User: The target is a YolD-like protein from Paenibacillus.

Target sequence: MRETAEELALVKKHTIYPFLMSTVENDKKKIAGSNVKMKSVYLQYLDNLQAKISLDMYQCKKNLKDNKIIIIEQTKSDLGLIVKYSNKEYKHKMDLHWSKVKVDVTLLLTDYMKVDITELI

Starting minibinder: GFRARLRGLKAKREEMRRAFRVVKAAHARGDDAGELAFMGRAVAFNEELEAYKLAVEASGLPEDEKEELKRAVDEIEAEIFRQLRYLL

Backbone model:
């Protein structure tokens, strides 16, 4: 077993980013259908975030490739997400409970928005 | 004014199109050597597009002209996102 903490972190980040992007896209749709007064400002801000997220997603994909990490399979269940991957000659499995995915998406989003939520916790 | 700035943004869209054609052709060959730089340019250009739309919104222009200018930029932005998505 030759998994490093750094390789697992890359796989997790790669795995979480599509959920973050989907979350932002869905929230944009809800805002667009709403009657909030500053709608266009909110939507323009979220467009800018999506562009930045896209660059970081690409960089994450490139980092996986540079480290020769291959995503073999991703499977959803009622409890969470199972990701099978290989690093060179070894195969690994990462299990993420849906509550952990939500926490990780939330932390990433607040980081992109530069919002400190630690005082509210 | 806003029309002159839009012409500049459209010129930059054409520059991005030319750059994307090179990156796309390389990508099809399995060569990713220009991709990160292109992604960075696309993100920076999107920031210009968003700044322009905010300036139009904050201006004293008639609402129908604001909508026209923002619509033109929305079309450019949609193309930039398609280019970003292709490389993901």

All structures and binding effects here are computed predictions, not experimental measurements. What do the binder edits E35D and L36G do in the first trial?

Model: The pair ranks worse than the start. On the binder's second helix, E35 hydrogen-bonds to target Y58, and L36 rests against target Y58 and Q59. Shortening one side chain and removing the other probably uncovers that patch, though the variant cannot be placed reliably.

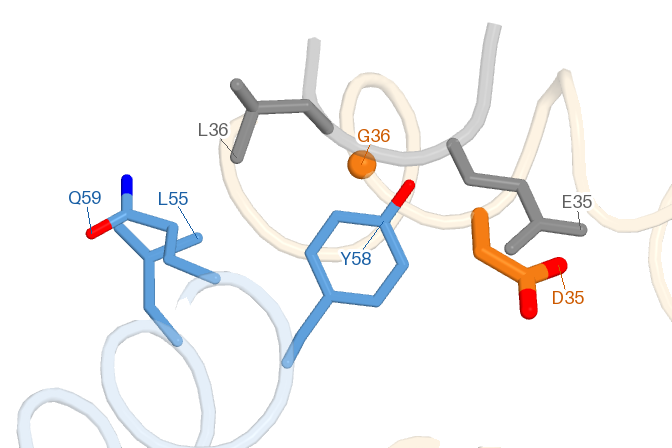
Binder edits E35D and L36G, with old side chains in gray, new in orange, and target L55, Y58 and Q59 in blue. These views use one predicted model apiece and draw its polar contacts as dashes; the text goes by what most predictions agree on, which may be fewer bonds.

User: What about E35L, N46Y and K70T?

Model: This is a poorer predicted binder. Leucine cannot make E35's hydrogen bond to target Y58, tyrosine adds bulk where N46 meets target A51, and K70 has no lasting target contact to lose. With no dependable pose, the cause stays open.

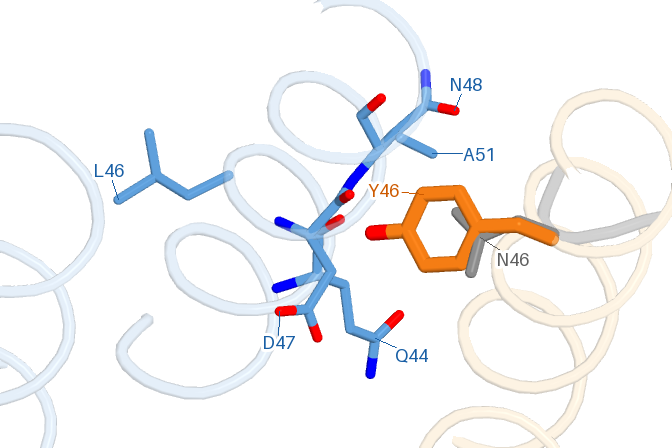
N46Y, overlaid on the earlier pose, near target Q44, D47, N48 and A51.

User: And E35M with K53Q?

Model: The predicted effect is negative. Methionine gives up the hydrogen bond to target Y58, and glutamine lacks the charge for K53's salt bridge to target D47. Either loss could matter, but the new geometry is uncertain.

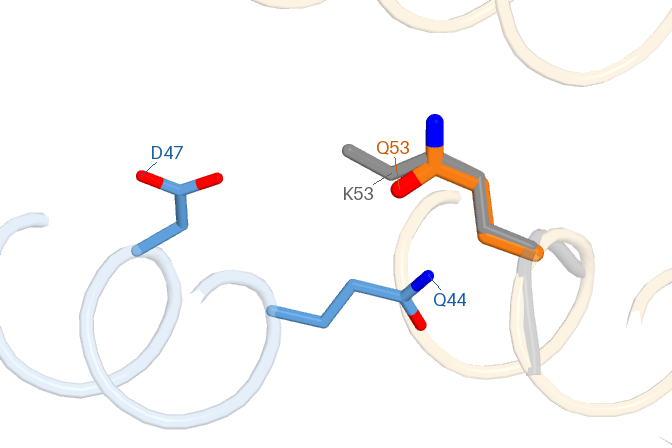
K53Q, overlaid on the earlier pose, with target Q44 and D47.

User: What does E50S do alone?

Model: It ranks far better, giving a new best design so far. Binder E50 lies against target Q44 and N48, with its negative charge close to that of target D47. Serine hydrogen-bonds to N48 instead. Relief of repulsion and the new bond likely outweigh the lost packing, including that of binder E77 against D47.

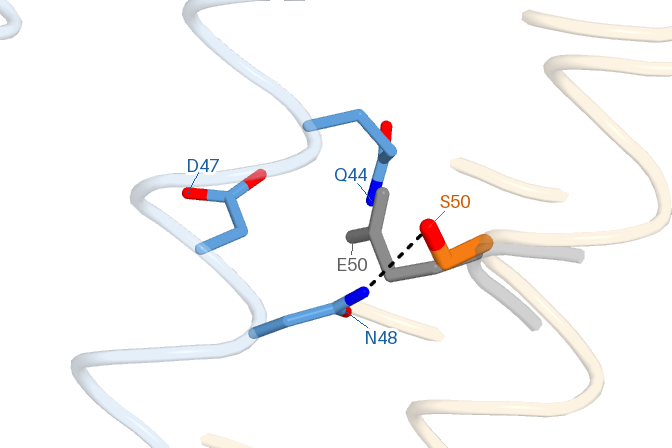
E50S with target Q44, D47 and N48.

User: Building on that, how do E35F and F81E fare?

Model: They are predicted to destabilize the complex greatly. F81, on the binder's third helix, covers target D47, Q50 and A51. Glutamate would replace that ring with an acid near D47, while F35 cannot hydrogen-bond to target Y58. Both explanations are inferences, as no reliable pose emerges.

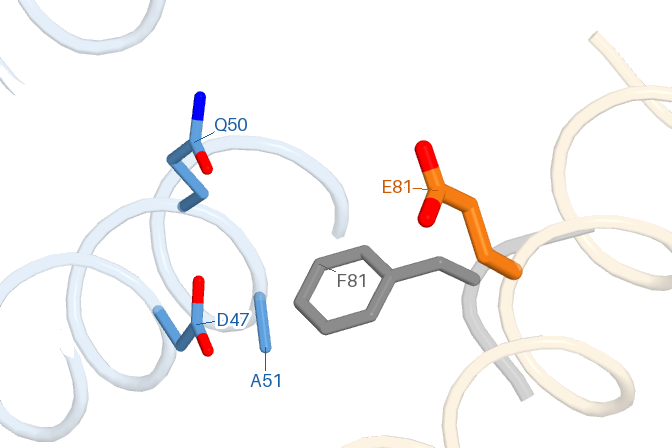
F81E, overlaid on the earlier pose, with target D47, Q50 and A51.

User: What happens with V43I, L54F and L88Y?

Model: The variant ranks far worse. Binder V43 sits against target A51 and L55, L54 against target V41 and Q44, and L88 against target S54, M57 and Y58. Each edit adds bulk, so crowding is plausible, but the placement is too uncertain to say where.

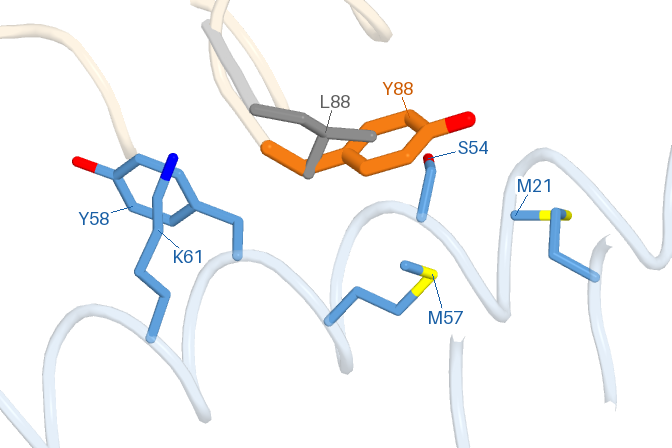
L88Y with target M21, S54, M57, Y58 and K61.

User: How about N46R?

Model: It makes a much poorer predicted binder. N46 hydrogen-bonds to target N48 and touches target A51, whereas arginine only grazes that area. Binder F81 also loses contact with target Q50 and A51, and binder L84 with A51, suggesting that the long, charged side chain unsettles the neighboring helix's fit.

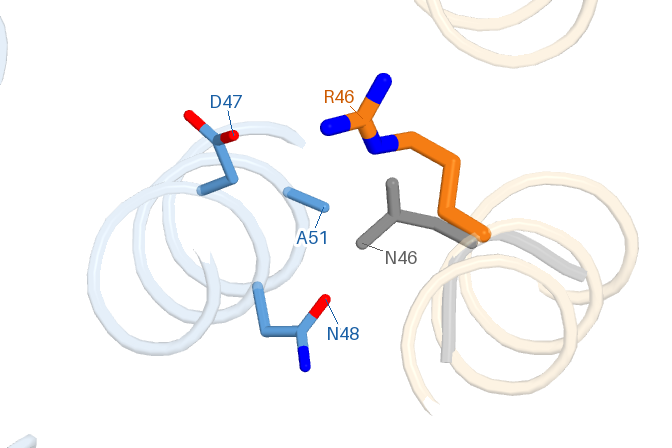
N46R with target D47, N48 and A51.

User: And L84S?

Model: The predicted effect is strongly negative. Binder L84 lies over target A51 and S54, and small, polar serine probably cannot fill that space. The variant has no trustworthy pose, but this single edit shows that the position matters to the prediction.

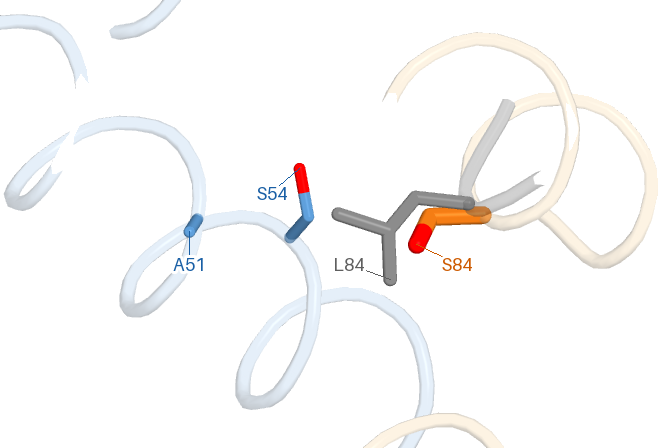
L84S with target A51 and S54.

User: What comes of E47D with F81I?

Model: Together they rank far worse. The binder's new aspartate gains a salt bridge to target K52, but I81 only brushes target A51, giving up the ring's broad contact. Binder L54 also parts from target V41 and Q44, and binder L84 from target S54. The added charge pair apparently cannot repay so much lost packing.

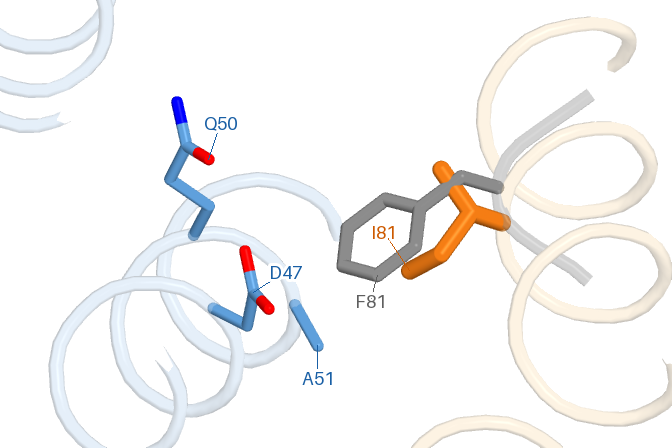
F81I with target D47, Q50 and A51.

User: What about G40K and E57D?

Model: This is a better predicted binder, and both edits carry forward. K40 reaches target L55, which glycine scarcely meets, probably using the hydrocarbon part of its side chain. D57 turns a marginal contact with target S40 into a hydrogen bond. Either or both could supply the gain.

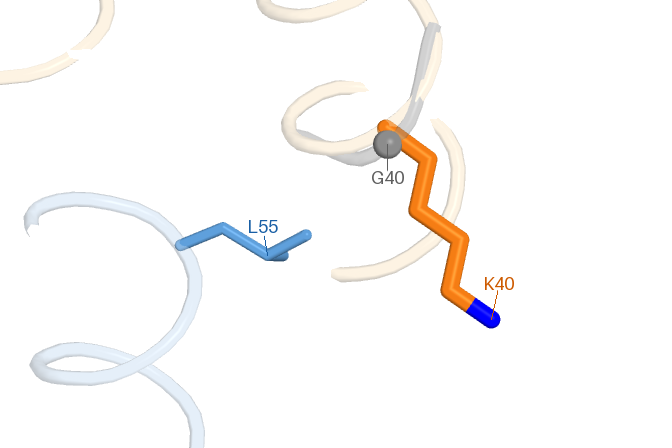
G40K with target L55.

User: How do D32W, N46Q and L54Y compare with that design?

Model: They rank worse. In the binder's loop, D32's salt bridge to target K62 gives way to tryptophan resting against target K65. Q46 keeps asparagine's contacts, and Y54 keeps leucine's while adding hydrogen bonds to the backbone of target V41 and Y45. The lost salt bridge is a plausible cost, though it is not isolated.

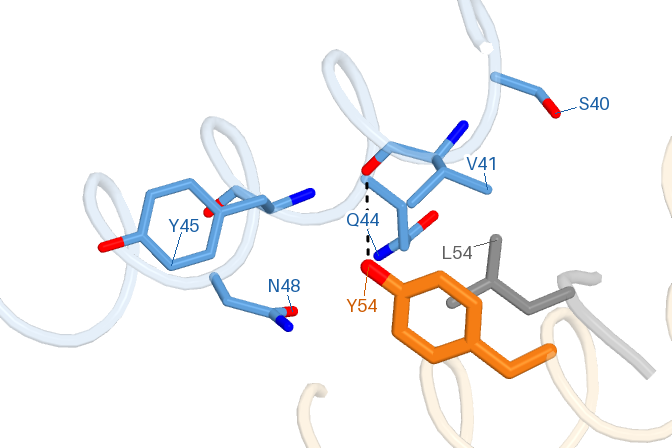
L54Y with target S40, V41, Q44, Y45 and N48.

User: And K40E with L84M?

Model: The pair is predicted to stabilize the complex and joins the best design so far. E40 still meets target L55, M84 still covers target A51 and S54, and binder M39 gains contact with S54. Flexible methionine may let the helices settle, or the charge reversal may help; these similar contacts do not settle which.

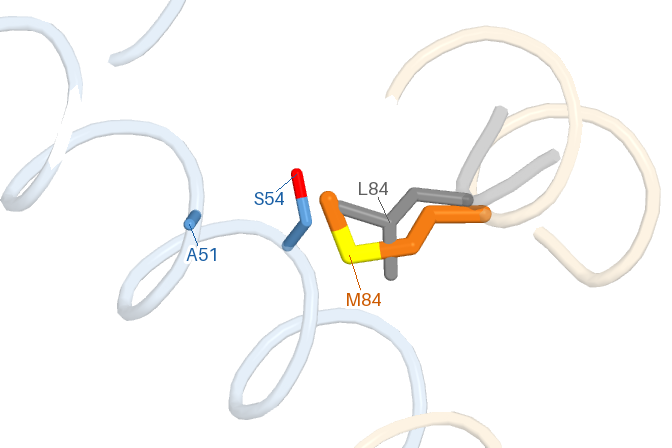
L84M with target A51 and S54.

User: What does L87E do?

Model: Its predicted effect is negative. The backbone of L87 hydrogen-bonds to target K61, while E87 holds no consistent contact. Binder L36 also loses target Y58, and binder L88 loses target M57. Leucine may help position the binder's tail, which would explain how a side-chain edit costs a backbone bond.

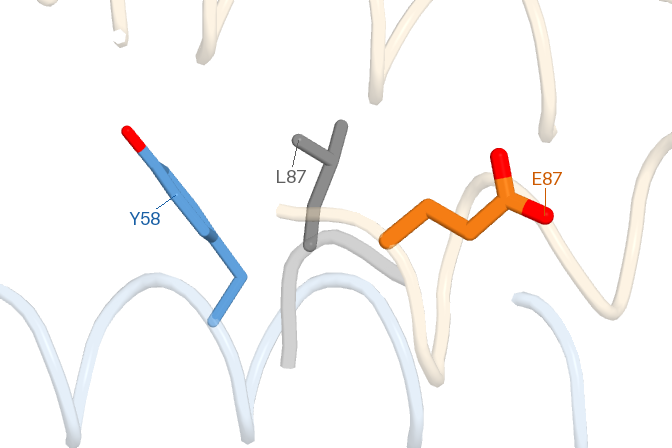
L87E with target Y58.

User: How about L36I and N46T?

Model: The ranking is essentially unchanged, so neither is kept. Isoleucine preserves leucine's contacts with target Y58 and Q59. Threonine stays against target A51 but drops the hydrogen bond to target N48, suggesting that this bond is dispensable here.

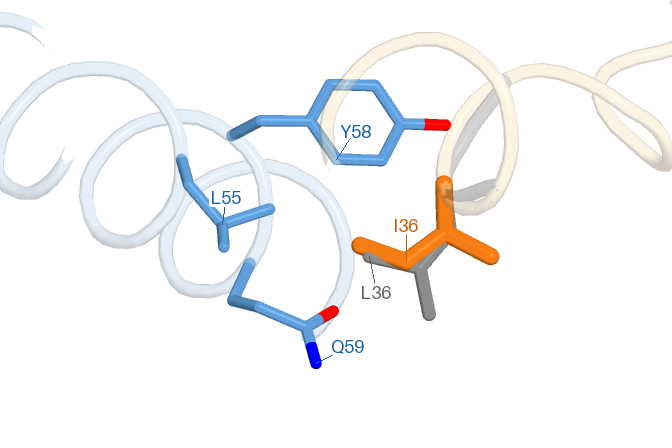
L36I with target L55, Y58 and Q59.

User: What about D32E and F81Y?

Model: They give a poorer predicted binder. E32 retains the salt bridges to target K62 and K65, but Y81 leaves target Q50 and A51 and only skims target S54. Binder K53 loses its hydrogen bond to target Q44, and binder M84 its contact with S54. The added hydroxyl may fit badly, although D32E could contribute.

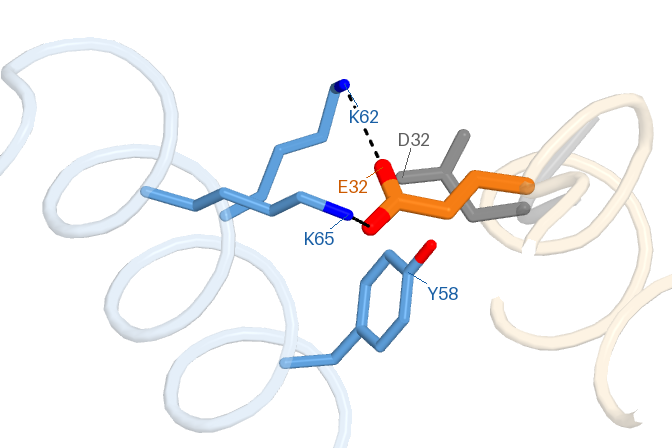
D32E with target Y58, K62 and K65.

User: And M39V with L88N?

Model: These are predicted to destabilize the complex substantially. Binder M39 spans target S54, L55 and Y58, whereas valine reaches only L55. N88 keeps most of leucine's contacts and hydrogen-bonds to the backbone of target S54 and Y58, but no longer packs against S54. Polar bonds seem a poor substitute for nonpolar coverage here.

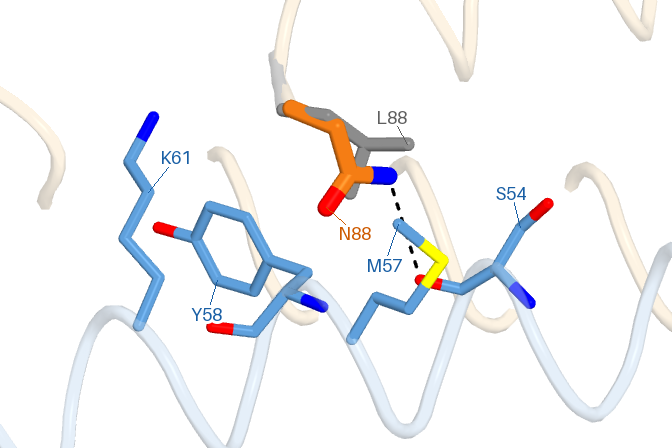
L88N with target S54, M57, Y58 and K61.

User: How do M39Y and F81L fare?

Model: They rank far worse. A rigid ring replaces the methionine lying across target S54, L55 and Y58, and a smaller side chain replaces the ring on target Q50 and A51. Either could spoil the fit, but the variant cannot be positioned with confidence.

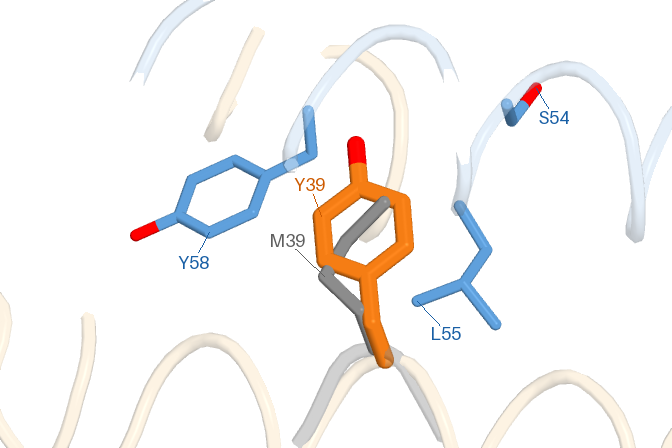
M39Y with target S54, L55 and Y58.

User: What happens with N46Y and E77K?

Model: The predicted effect is about neutral, and neither edit is kept. K77 replaces a like-charge pairing with a salt bridge to target D47 and hydrogen-bonds to target Q44. Y46 touches target D47 and A51 but loses the bond to target N48. Binder K53's bond to Q44 and some packing by binder F81 and M84 also go, so gains and losses may cancel.

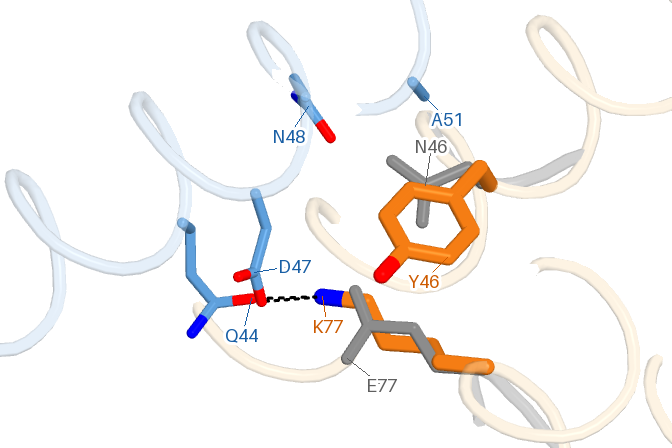
N46Y and E77K with target Q44, D47, N48 and A51.

User: And E47N, K53W and E77K?

Model: This combination ranks better and is carried forward. N47 settles against target N48, and W53 lies over target S40 and Q44, giving up lysine's hydrogen bond to Q44. K77 again bonds to Q44 and pairs with target D47, while binder D57 loses its bond to S40. Better charge matching and broader packing probably help, but no single edit can take the credit.

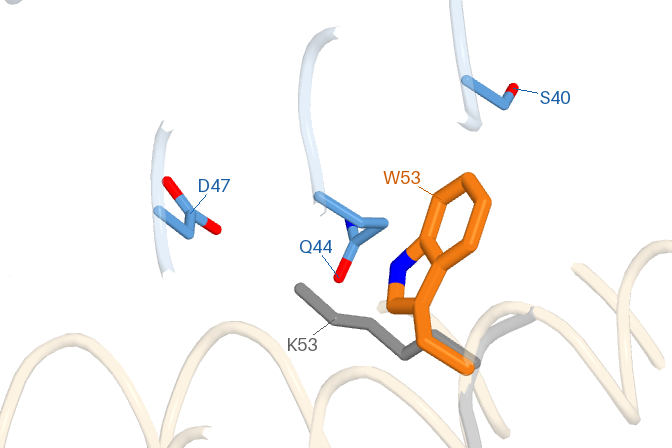
K53W with target S40, Q44 and D47.

User: Which design is best overall?

Model: The one carrying G40E, E47N, E50S, K53W, E57D, E77K and L84M. It is a far better predicted binder than the start, with a confidently modelled interface.

Its sequence: GFRARLRGLKAKREEMRRAFRVVKAAHARGDDAGELAFMERAVAFNNELSAYWLAVDASGLPEDEKEELKRAVDEIKAEIFRQMRYLL

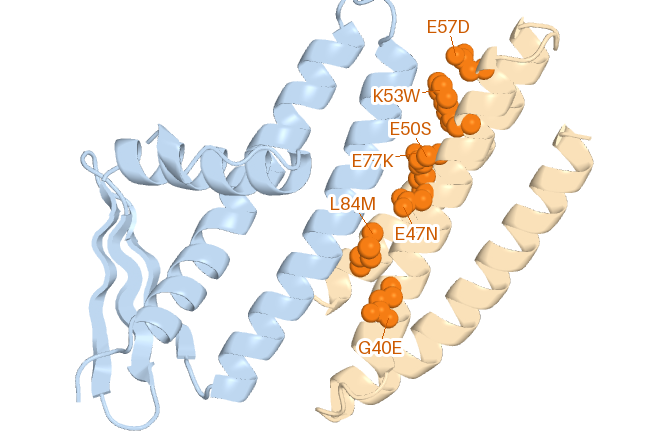
The final complex, with the target pale blue, the binder pale orange and side chains that differ from the start as orange spheres.

User: What does this target want from a binder?

Model: The predictions favor nonpolar coverage of the helical surface around target A51, S54, L55 and Y58, supplied by binder M39, V43, F81, M84, L87 and L88, with leucine or isoleucine at 36.

Around that core, they favor matched polar partners: binder D32 for target K62 and K65, binder E35 for target Y58, and binder K77 for target D47. The clearest single gain is small, neutral S50 in place of an acid facing target D47 and N48. Binder W53 and L54 extend the coverage toward target S40 and Q44.

They disfavor glutamate at binder positions 50 and 87, arginine at 46 and serine at 84. Every variant replacing binder E35, M39, L54, F81 or L88 also ranks worse, though always alongside other edits, so keeping those residues is the cautious choice.